The target is acylphosphatase: MMDMARAHVFISGRVQGVNFRASARNYAREVGVSGWVRNLEDGRVEAVFEGERSAVQKMVSWCYSGPSHARVEAVDVRWEKPTGEERGFSIIW

The starting nanobody, numbered sequentially along its chain: QLQLVESGGGLVQAGGSMRLSCAASRNIASFEVGWHRQAPGKQRELVAKIKGTSTYYADSVKGRFTISRDNTKNTVYLQMNSLKVEDTAVYYCAALNFRSARLYWGQGTQVTVSS

A model of the two together, with the target as the first chain:
């Protein structure tokens, strides 16, 4: 049985309007991570990543850089108990 | 757990109206609810969302679509007016619990707009 992990992240900086959510979805699908990503009204990006622990760790590491036009200033990572309920990876709003 | 069931889809002529419903299995006051759609060969896109009384609409539907909620019926509605052929898609309801960050999706309901 694979070791599952769930990370709930908040990403600050110049992270909206720079293709962050679409890039996150593409990378999550590449590494096999389920969850979602959205823009917050305060300018941050919020996401949940769930899957095999090493894949989730890659996803979290990617968030510190993001896509080429992003400038990530902070990543707040909250590790949570996996739910087993995330299906695919979605941009939700 | 939260279950979401969409209904109200079907066939409608261009220029017509249709109302979609998203019935939730329990109280949704602590949820932000959105409608998404996916046309054949396209990615799923946000159409409208509601949190409390605050609403948001994609530019492609502003002025034509209205999202609303009835907490006594645990239901969120999407009123779609002045429908266009390009509105043809499967429409999905999504609910995000803003305390637990858990996301729930419905099964989708087909909307087909004929010219």
């Amino acid at each position: 049985m694979m070791d599952m992990a769930r990370a709930h992240v908040f990403i600050s900086g110049r992270v909206q309007g720079v293709n962050f959510r679409a890039s996150a979805r593409n990378y999550a699908r590449e590494v096999g991570v389920s969850g979602w990503v959205r823009n917050l009204e305060d300018g941050r990006v919020e996401a949940v990543f769930e899957g095999e622990r090493s894949a989730v760790q890659k996803m979290v590491s990617w968030c510190y850089s993001g896509p080429s036009h992003a400038r990530v200033e902070a990543v707040d990572v909250r590790w949570e108990k996996p739910t087993g309920e995330e299906r695919g990876f979605s941009i939700i709003w | 757990q939260l279950q979401l069931v969409e209904s109200g889809g079907g066939l409608v002529q261009a220029g017509g109206s249709m109302r979609l419903s998203c019935a939730a299995s329990r109280n949704i006051a602590s949820f932000e609810v959105g409608w998404h759609r996916q046309a054949p060969g396209k990615q799923r896109e946000l159409v409208a969302k509601i949190k409390g009384t605050s609403t948001y609409y994609a530019d492609s539907v502003k002025g034509r679509f209205t999202i609303s909620r009835d907490n006594t019926k645990n239901t969120v509605y999407l009123q779609m007016n002045s429908l266009k052929v390009e509105d043809t898609a499967v429409y999905y309801c999504a609910a995000l619990n803003f305390r637990s960050a858990r996301l729930y999706w419905g099964q989708g309901t087909q909307v087909t707009v004929s010219s």

All structures and binding outcomes here are computed predictions, not assay results.

## Step 1: Glu32Gly, Lys49Leu, Phe98Leu, Ser100Ala

If these four mutations are made, the nanobody is predicted to bind better, and this becomes the working design. In CDR1, Gly32 gives up a salt bridge to target Arg38 and a hydrogen bond to target Trp93. In CDR2, Leu49 lies against Trp93 as lysine did, but without bringing a charge to the ring. In CDR3, Leu98 now grazes Arg38, while Ala100 loses serine's faint contact with target Arg6.

Elsewhere, binder Lys51 gains a salt bridge to target Glu41, although it also sits near the positive Arg38. Binder Ala101 trades its backbone hydrogen bond to target Trp36 for packing. No single mutation can take the credit.

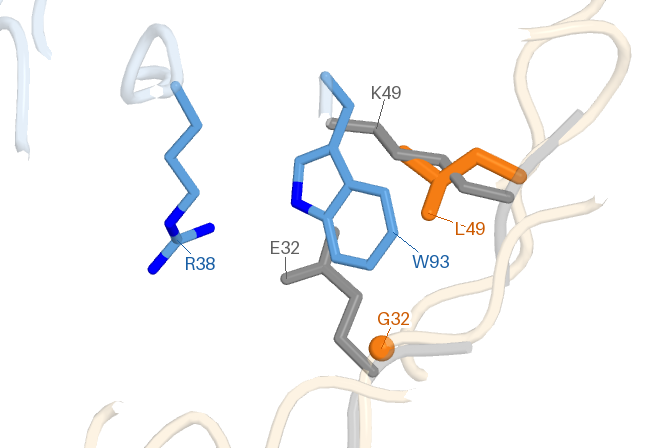
Glu32Gly and Lys49Leu beside target Arg38 and Trp93, with old side chains gray, new ones orange and target residues blue. Each close-up shows one of several predicted models, with close polar atoms joined by dashes; the description keeps to bonds found in a majority of the models.

## Step 2: Lys51Tyr

The Lys51Tyr variant seems, in the prediction, to bind less strongly than the working design. Tyrosine finds no lasting contact, and the bridge to target Glu41 disappears. That charge pair probably outweighs both the relief of repulsion near target Arg38 and a regained hydrogen bond from binder Gln43 to target Arg25. Lys51 stays.

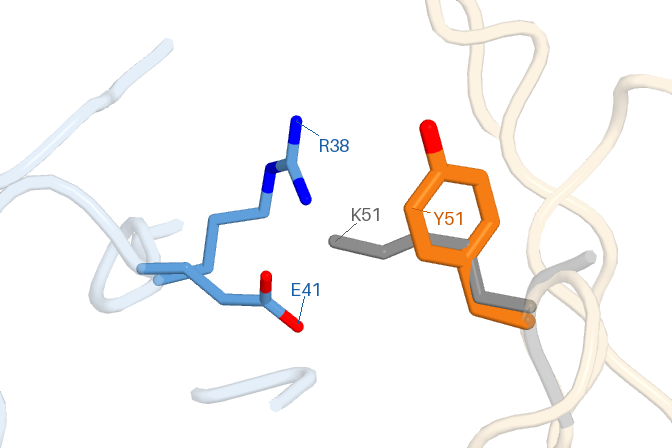
Lys51Tyr with target Arg38 and Glu41.

## Step 3: Leu49Lys, Lys51Phe, Gly52Ser, Leu96Phe

For this variant, computed binding is far weaker than the working design's, and no reliable complex emerges. Binder Leu96 had nestled among target Trp36, Arg38, Ile92 and Trp93, where a rigid ring may fit poorly. The set also removes the partner of target Glu41 and returns a charge beside Trp93, so the cause is unclear. Binder Gly52 had no stable contact to lose.

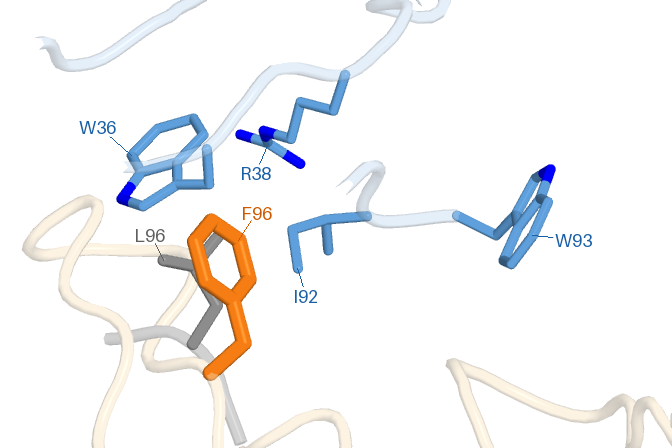
Leu96Phe among target Trp36, Arg38, Ile92 and Trp93.

## Step 4: Gly34Met, Lys51Arg, Leu96Phe, Arg102Lys

With these mutations, the nanobody is expected to bind worse. It also docks differently: Met34 meets target Tyr64 and Ser65, and Phe96 lies against target Ser61 and Tyr64, having left the Trp93 patch. Arg51 only brushes target Gln57 and Ser61, and Lys102 has no steady partner, so the bridges to target Glu41 and Glu85 are gone. The new contacts apparently do not compensate, and the set is dropped.

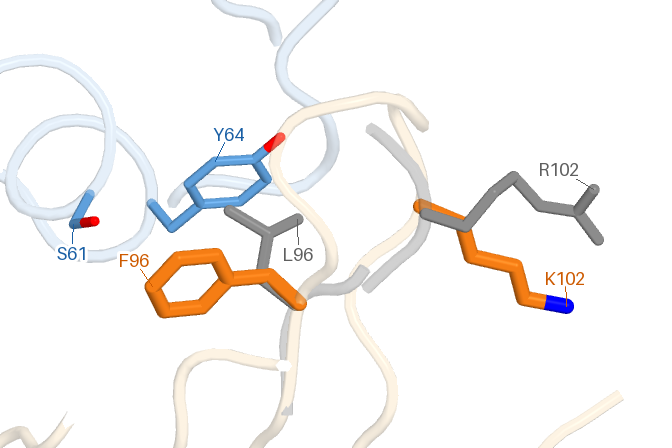
Leu96Phe and Arg102Lys with target Ser61 and Tyr64, the old binder overlaid on the new pose.

## Step 5: Gly32Ser, Val33Phe

This CDR1 pair appears in the model to bind far less strongly than the working design. Both original residues only skimmed target Trp93, and the variant cannot be placed with confidence. Lost contacts explain little here, though a bulky Phe33 might disturb the nanobody's own packing.

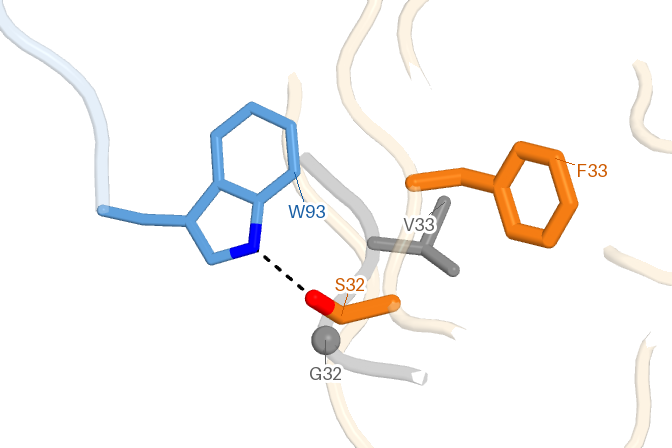
Gly32Ser and Val33Phe near target Trp93.

## Step 6: Leu49Asp, Leu98Val, Ala101Arg, Tyr104Gly

Here predicted binding is far weaker, with no dependable docking. Asp49 puts a carboxylate where leucine covered target Trp93. Binder Ala101 sat against target His8 and Trp36, its backbone bonded to target Arg6, so arginine could bring both crowding and repulsion. Leu98 and Tyr104 made only glancing contacts, with target Arg38 and Glu85 respectively.

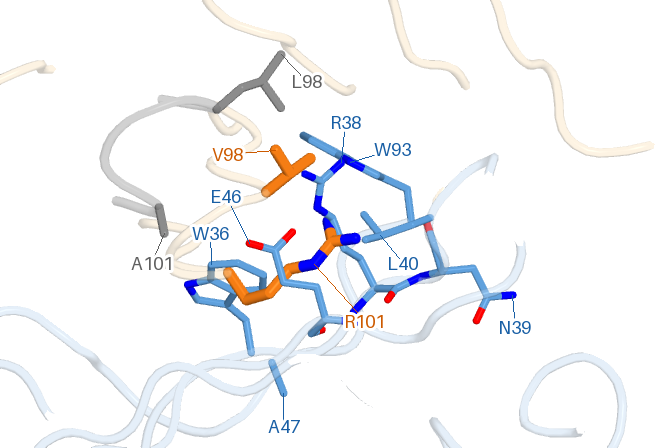
Ala101Arg and Leu98Val overlaid on the earlier pose, with target residues including Trp36, Arg38 and Trp93.

## Step 7: Arg102Lys

If Arg102Lys is made alone, the nanobody is predicted to bind worse. Lysine keeps the salt bridge to target Glu85 and avoids arginine's closeness to target Arg6, but it no longer rests on target Thr83. Charge alone seems insufficient, and the broad guanidinium group may supply useful packing. Arg102 stays.

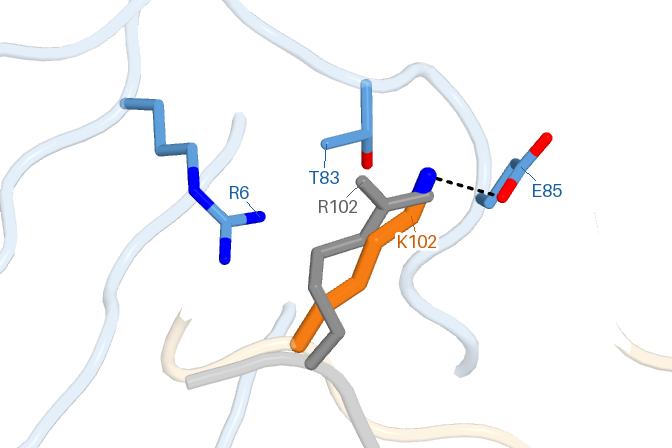
Arg102Lys with target Arg6, Thr83 and Glu85.

## Step 8: Ala94Leu, Leu98Asp, Ala101Tyr, Arg102Asp

This CDR3 variant looks far weaker than the working design in modelled binding, and its position on the target is uncertain. Asp102 would face target Glu85 with a like charge in place of a salt bridge. The larger residues at 94 and 101 may crowd target Trp93 and Trp36 respectively, while Asp98 replaces only a marginal contact. These effects cannot be separated.

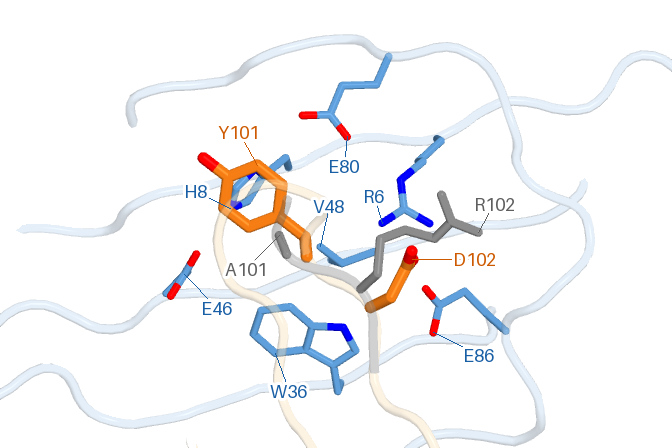
Ala101Tyr and Arg102Asp overlaid on the earlier pose, with target residues including Arg6, His8 and Trp36.

## Step 9: Gly32Phe, Val33Phe, Arg102Asn, Leu103Ile

Computed binding for this combination is far weaker, without a trustworthy pose. Asn102 cannot form the salt bridge to target Glu85, and Ile103 moves the branch point of a side chain that fitted against target Trp36 and Ile92. Two new rings in CDR1 also add considerable bulk near target Trp93. Any of these could contribute.

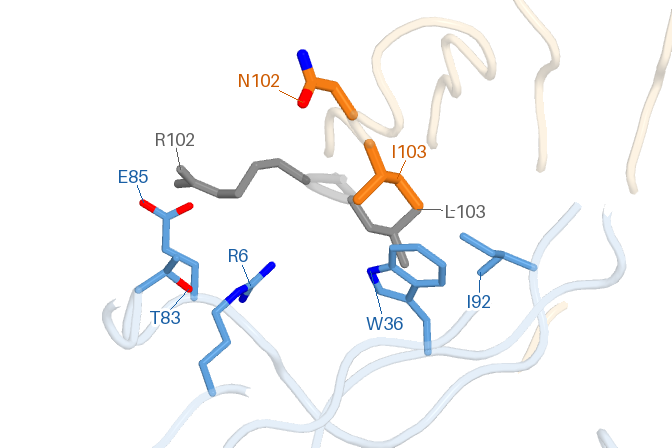
Leu103Ile and Arg102Asn with target Arg6, Trp36, Thr83, Glu85 and Ile92.

## Step 10: Gly32Glu, Leu49Phe

Make these two mutations and the nanobody is expected to bind better, so both join the working design. Restored Glu32 recovers its salt bridge to target Arg38, along with its hydrogen bond and packing with target Trp93. Phe49 keeps leucine's contact with Trp93, now ring against ring, and binder Ala94 also settles onto that tryptophan.

Meanwhile, binder Ala101 loses its packing with target Trp36, and binder Arg102 is no longer close to target Arg6. Fuller enclosure of Trp93 plausibly helps, though neither mutation is tested alone. The result also suggests that Gly32 need not have been the useful part of step 1.

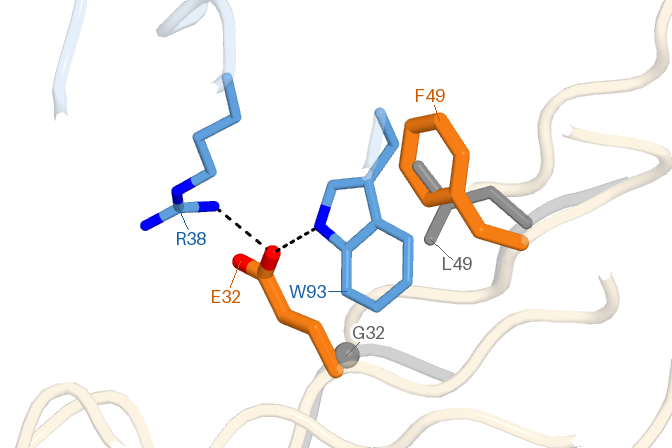
Gly32Glu and Leu49Phe with target Arg38 and Trp93.

## Step 11: Ala94Arg, Leu98Asn

The prediction suggests that this pair binds far less strongly than the new working design, and it gives no convincing complex. Arg94 puts a long, charged side chain where a methyl group met target Trp93. That is a likelier problem than losing Leu98's light touch on target Arg38, but neither change is isolated.

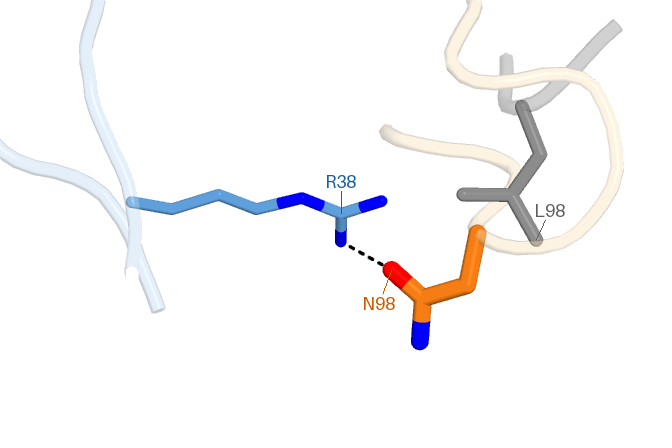
Leu98Asn beside target Arg38.

## Step 12: Ala100Asp

For Ala100Asp, predicted binding is stronger than the working design's, and the mutation is kept. Alanine grazed target Arg6, and aspartate grazes both Arg6 and target Glu80 without forming a salt bridge. Next door, binder Ala101 regains its backbone hydrogen bond to target Trp36. The direct contacts hardly explain the gain, so aspartate may act by adjusting the loop.

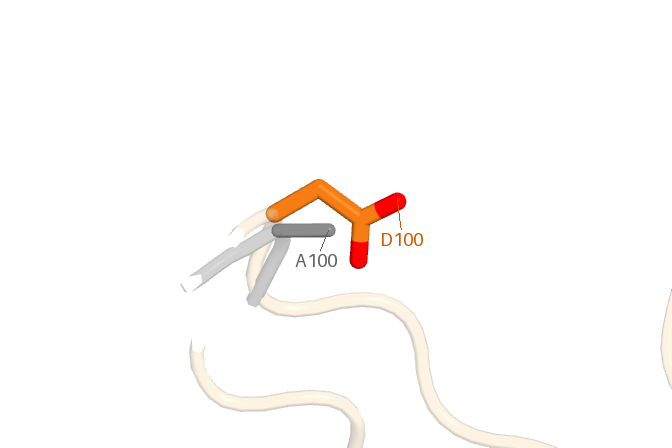
Ala100Asp, with no target residue near enough to be drawn.

## Step 13: Glu32Leu, Val33Asp, Leu98Lys, Leu103Gly

If these four go in, the nanobody is predicted to bind far worse, with no clear placement. Leu32 cannot make glutamate's polar bonds to target Arg38 and Trp93, and Gly103 has no side chain to cover target Trp36 and Ile92. Asp33 and Lys98 add charges at peripheral positions, the latter near the like-charged Arg38.

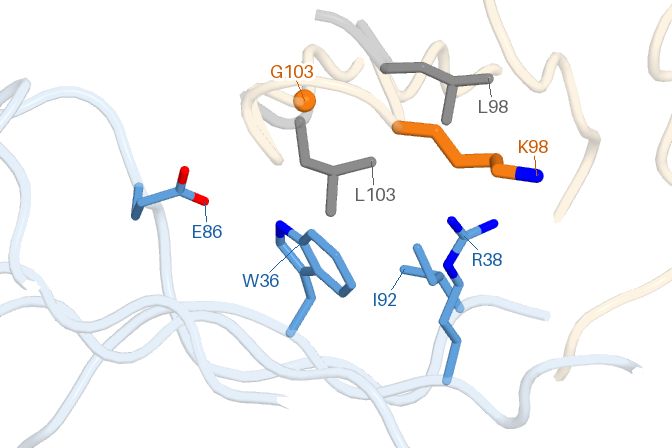
Leu103Gly and Leu98Lys overlaid on the earlier pose, with target Trp36, Arg38, Glu86 and Ile92.

## Step 14: Phe49Lys

The Phe49Lys variant seems, as modelled, to bind far less strongly than the working design, and it loses a well-defined pose. This single change shows that phenylalanine is preferred here, probably because its flat, nonpolar ring suits target Trp93. Lysine did lie against Trp93 in the starting nanobody, so it can make the contact, but it appears a much poorer partner in this background.

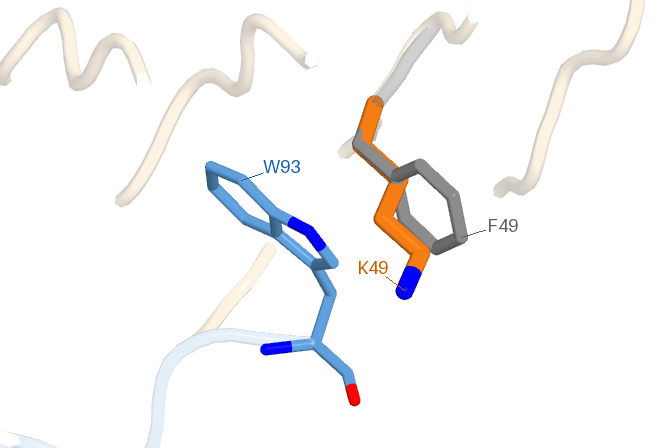
Phe49Lys overlaid on the earlier pose beside target Trp93.

## Step 15: Leu98Gln, Leu103Phe

This pair's computed binding is far weaker, and no reliable arrangement is found. Leu98 had little contact with the target, whereas Leu103 fitted against target Trp36 and Ile92. Phenylalanine is hydrophobic too, so its size or shape may be the trouble, although Gln98 cannot be cleared.

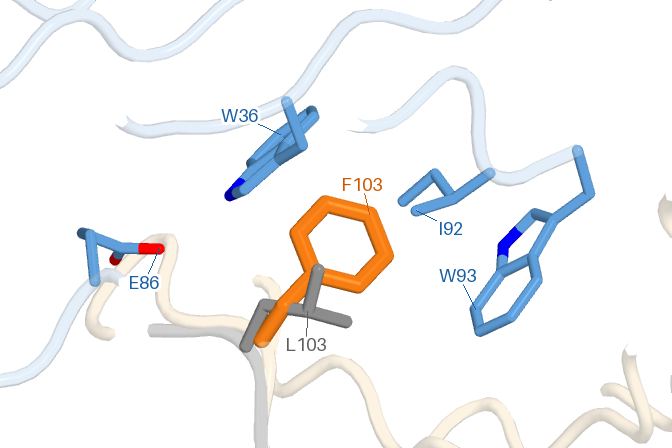
Leu103Phe overlaid on the earlier pose, with target Trp36, Glu86, Ile92 and Trp93.

## Step 16: Leu103Arg

With Leu103Arg alone, the nanobody is expected to bind far worse, again without a credible pose. This time the loss belongs to position 103. A long, charged side chain presumably suits the nonpolar surface of target Trp36 and Ile92 much less well than leucine does.

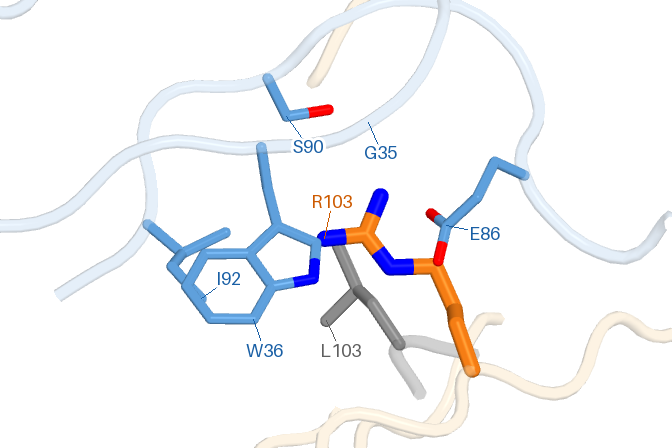
Leu103Arg with target Gly35, Trp36, Glu86, Ser90 and Ile92.

## Step 17: Glu32Tyr, Leu96Phe, Leu98Phe, Arg102Tyr

This variant appears in the prediction to bind far less strongly than the working design, and its docking is unresolved. Tyr32 removes the charge paired with target Arg38, Phe96 enlarges a residue set among target Trp36, Arg38 and Trp93, and Tyr102 replaces the arginine resting on target Thr83. Phe98 was accommodated in the starting nanobody, making it a less likely cause. None is kept.

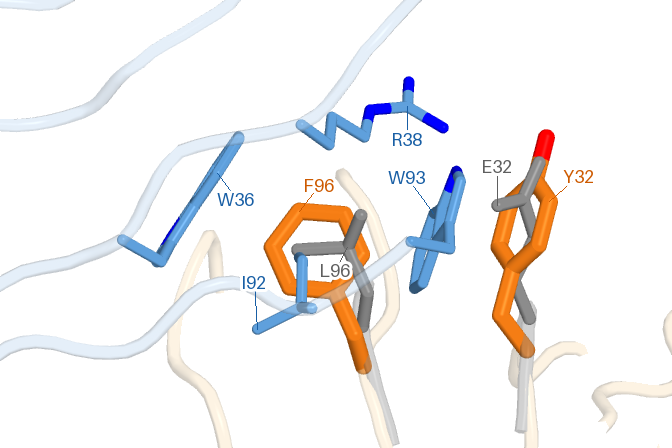
Leu96Phe and Glu32Tyr with target Trp36, Arg38, Ile92 and Trp93.

The best design overall is the working design from step 12: QLQLVESGGGLVQAGGSMRLSCAASRNIASFEVGWHRQAPGKQRELVAFIKGTSTYYADSVKGRFTISRDNTKNTVYLQMNSLKVEDTAVYYCAALNLRDARLYWGQGTQVTVSS

It differs from the start by Lys49Phe, Phe98Leu and Ser100Asp. It is predicted to bind far better, with moderate confidence in the modelled interface.

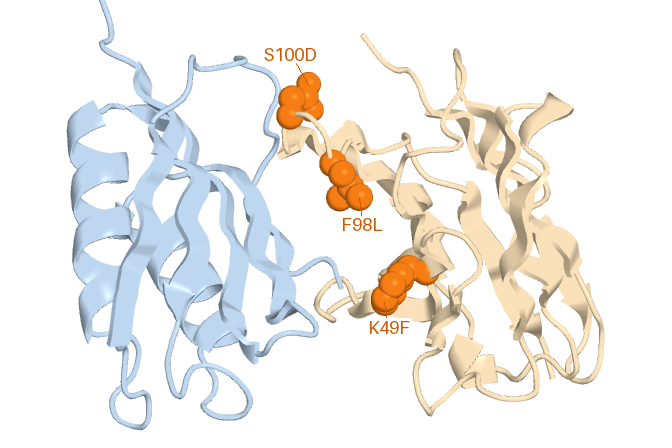
The whole final complex, with the target pale blue, the binder pale orange and side chains that differ from the start as orange spheres.

Against this target, the predictions favor a binder that surrounds Trp93 and covers neighboring Trp36 and Ile92. Binder Leu46, Phe49, Ala94, Leu96 and Leu103 supply that nonpolar surface, with single mutations supporting phenylalanine over lysine at 49 and leucine over arginine at 103.

Around it, they favor binder Glu32 facing target Arg38 and Trp93, Lys51 paired with target Glu41, Arg102 against target Thr83, and aspartate over alanine at 100. Further hydrogen bonds run from the binder's Ala101 backbone to target Arg6 and Trp36, from framework His36 to the target's Ile92 backbone, and from framework Gln43 to target Arg25 and Arg29.

The clearest things to avoid are positive charges at binder positions 49 and 103 and the loss of Lys51 or Arg102. Extra bulk at 33, 94, 96, 101 or 103 also looks unfavorable, though that evidence comes mostly from combined mutations.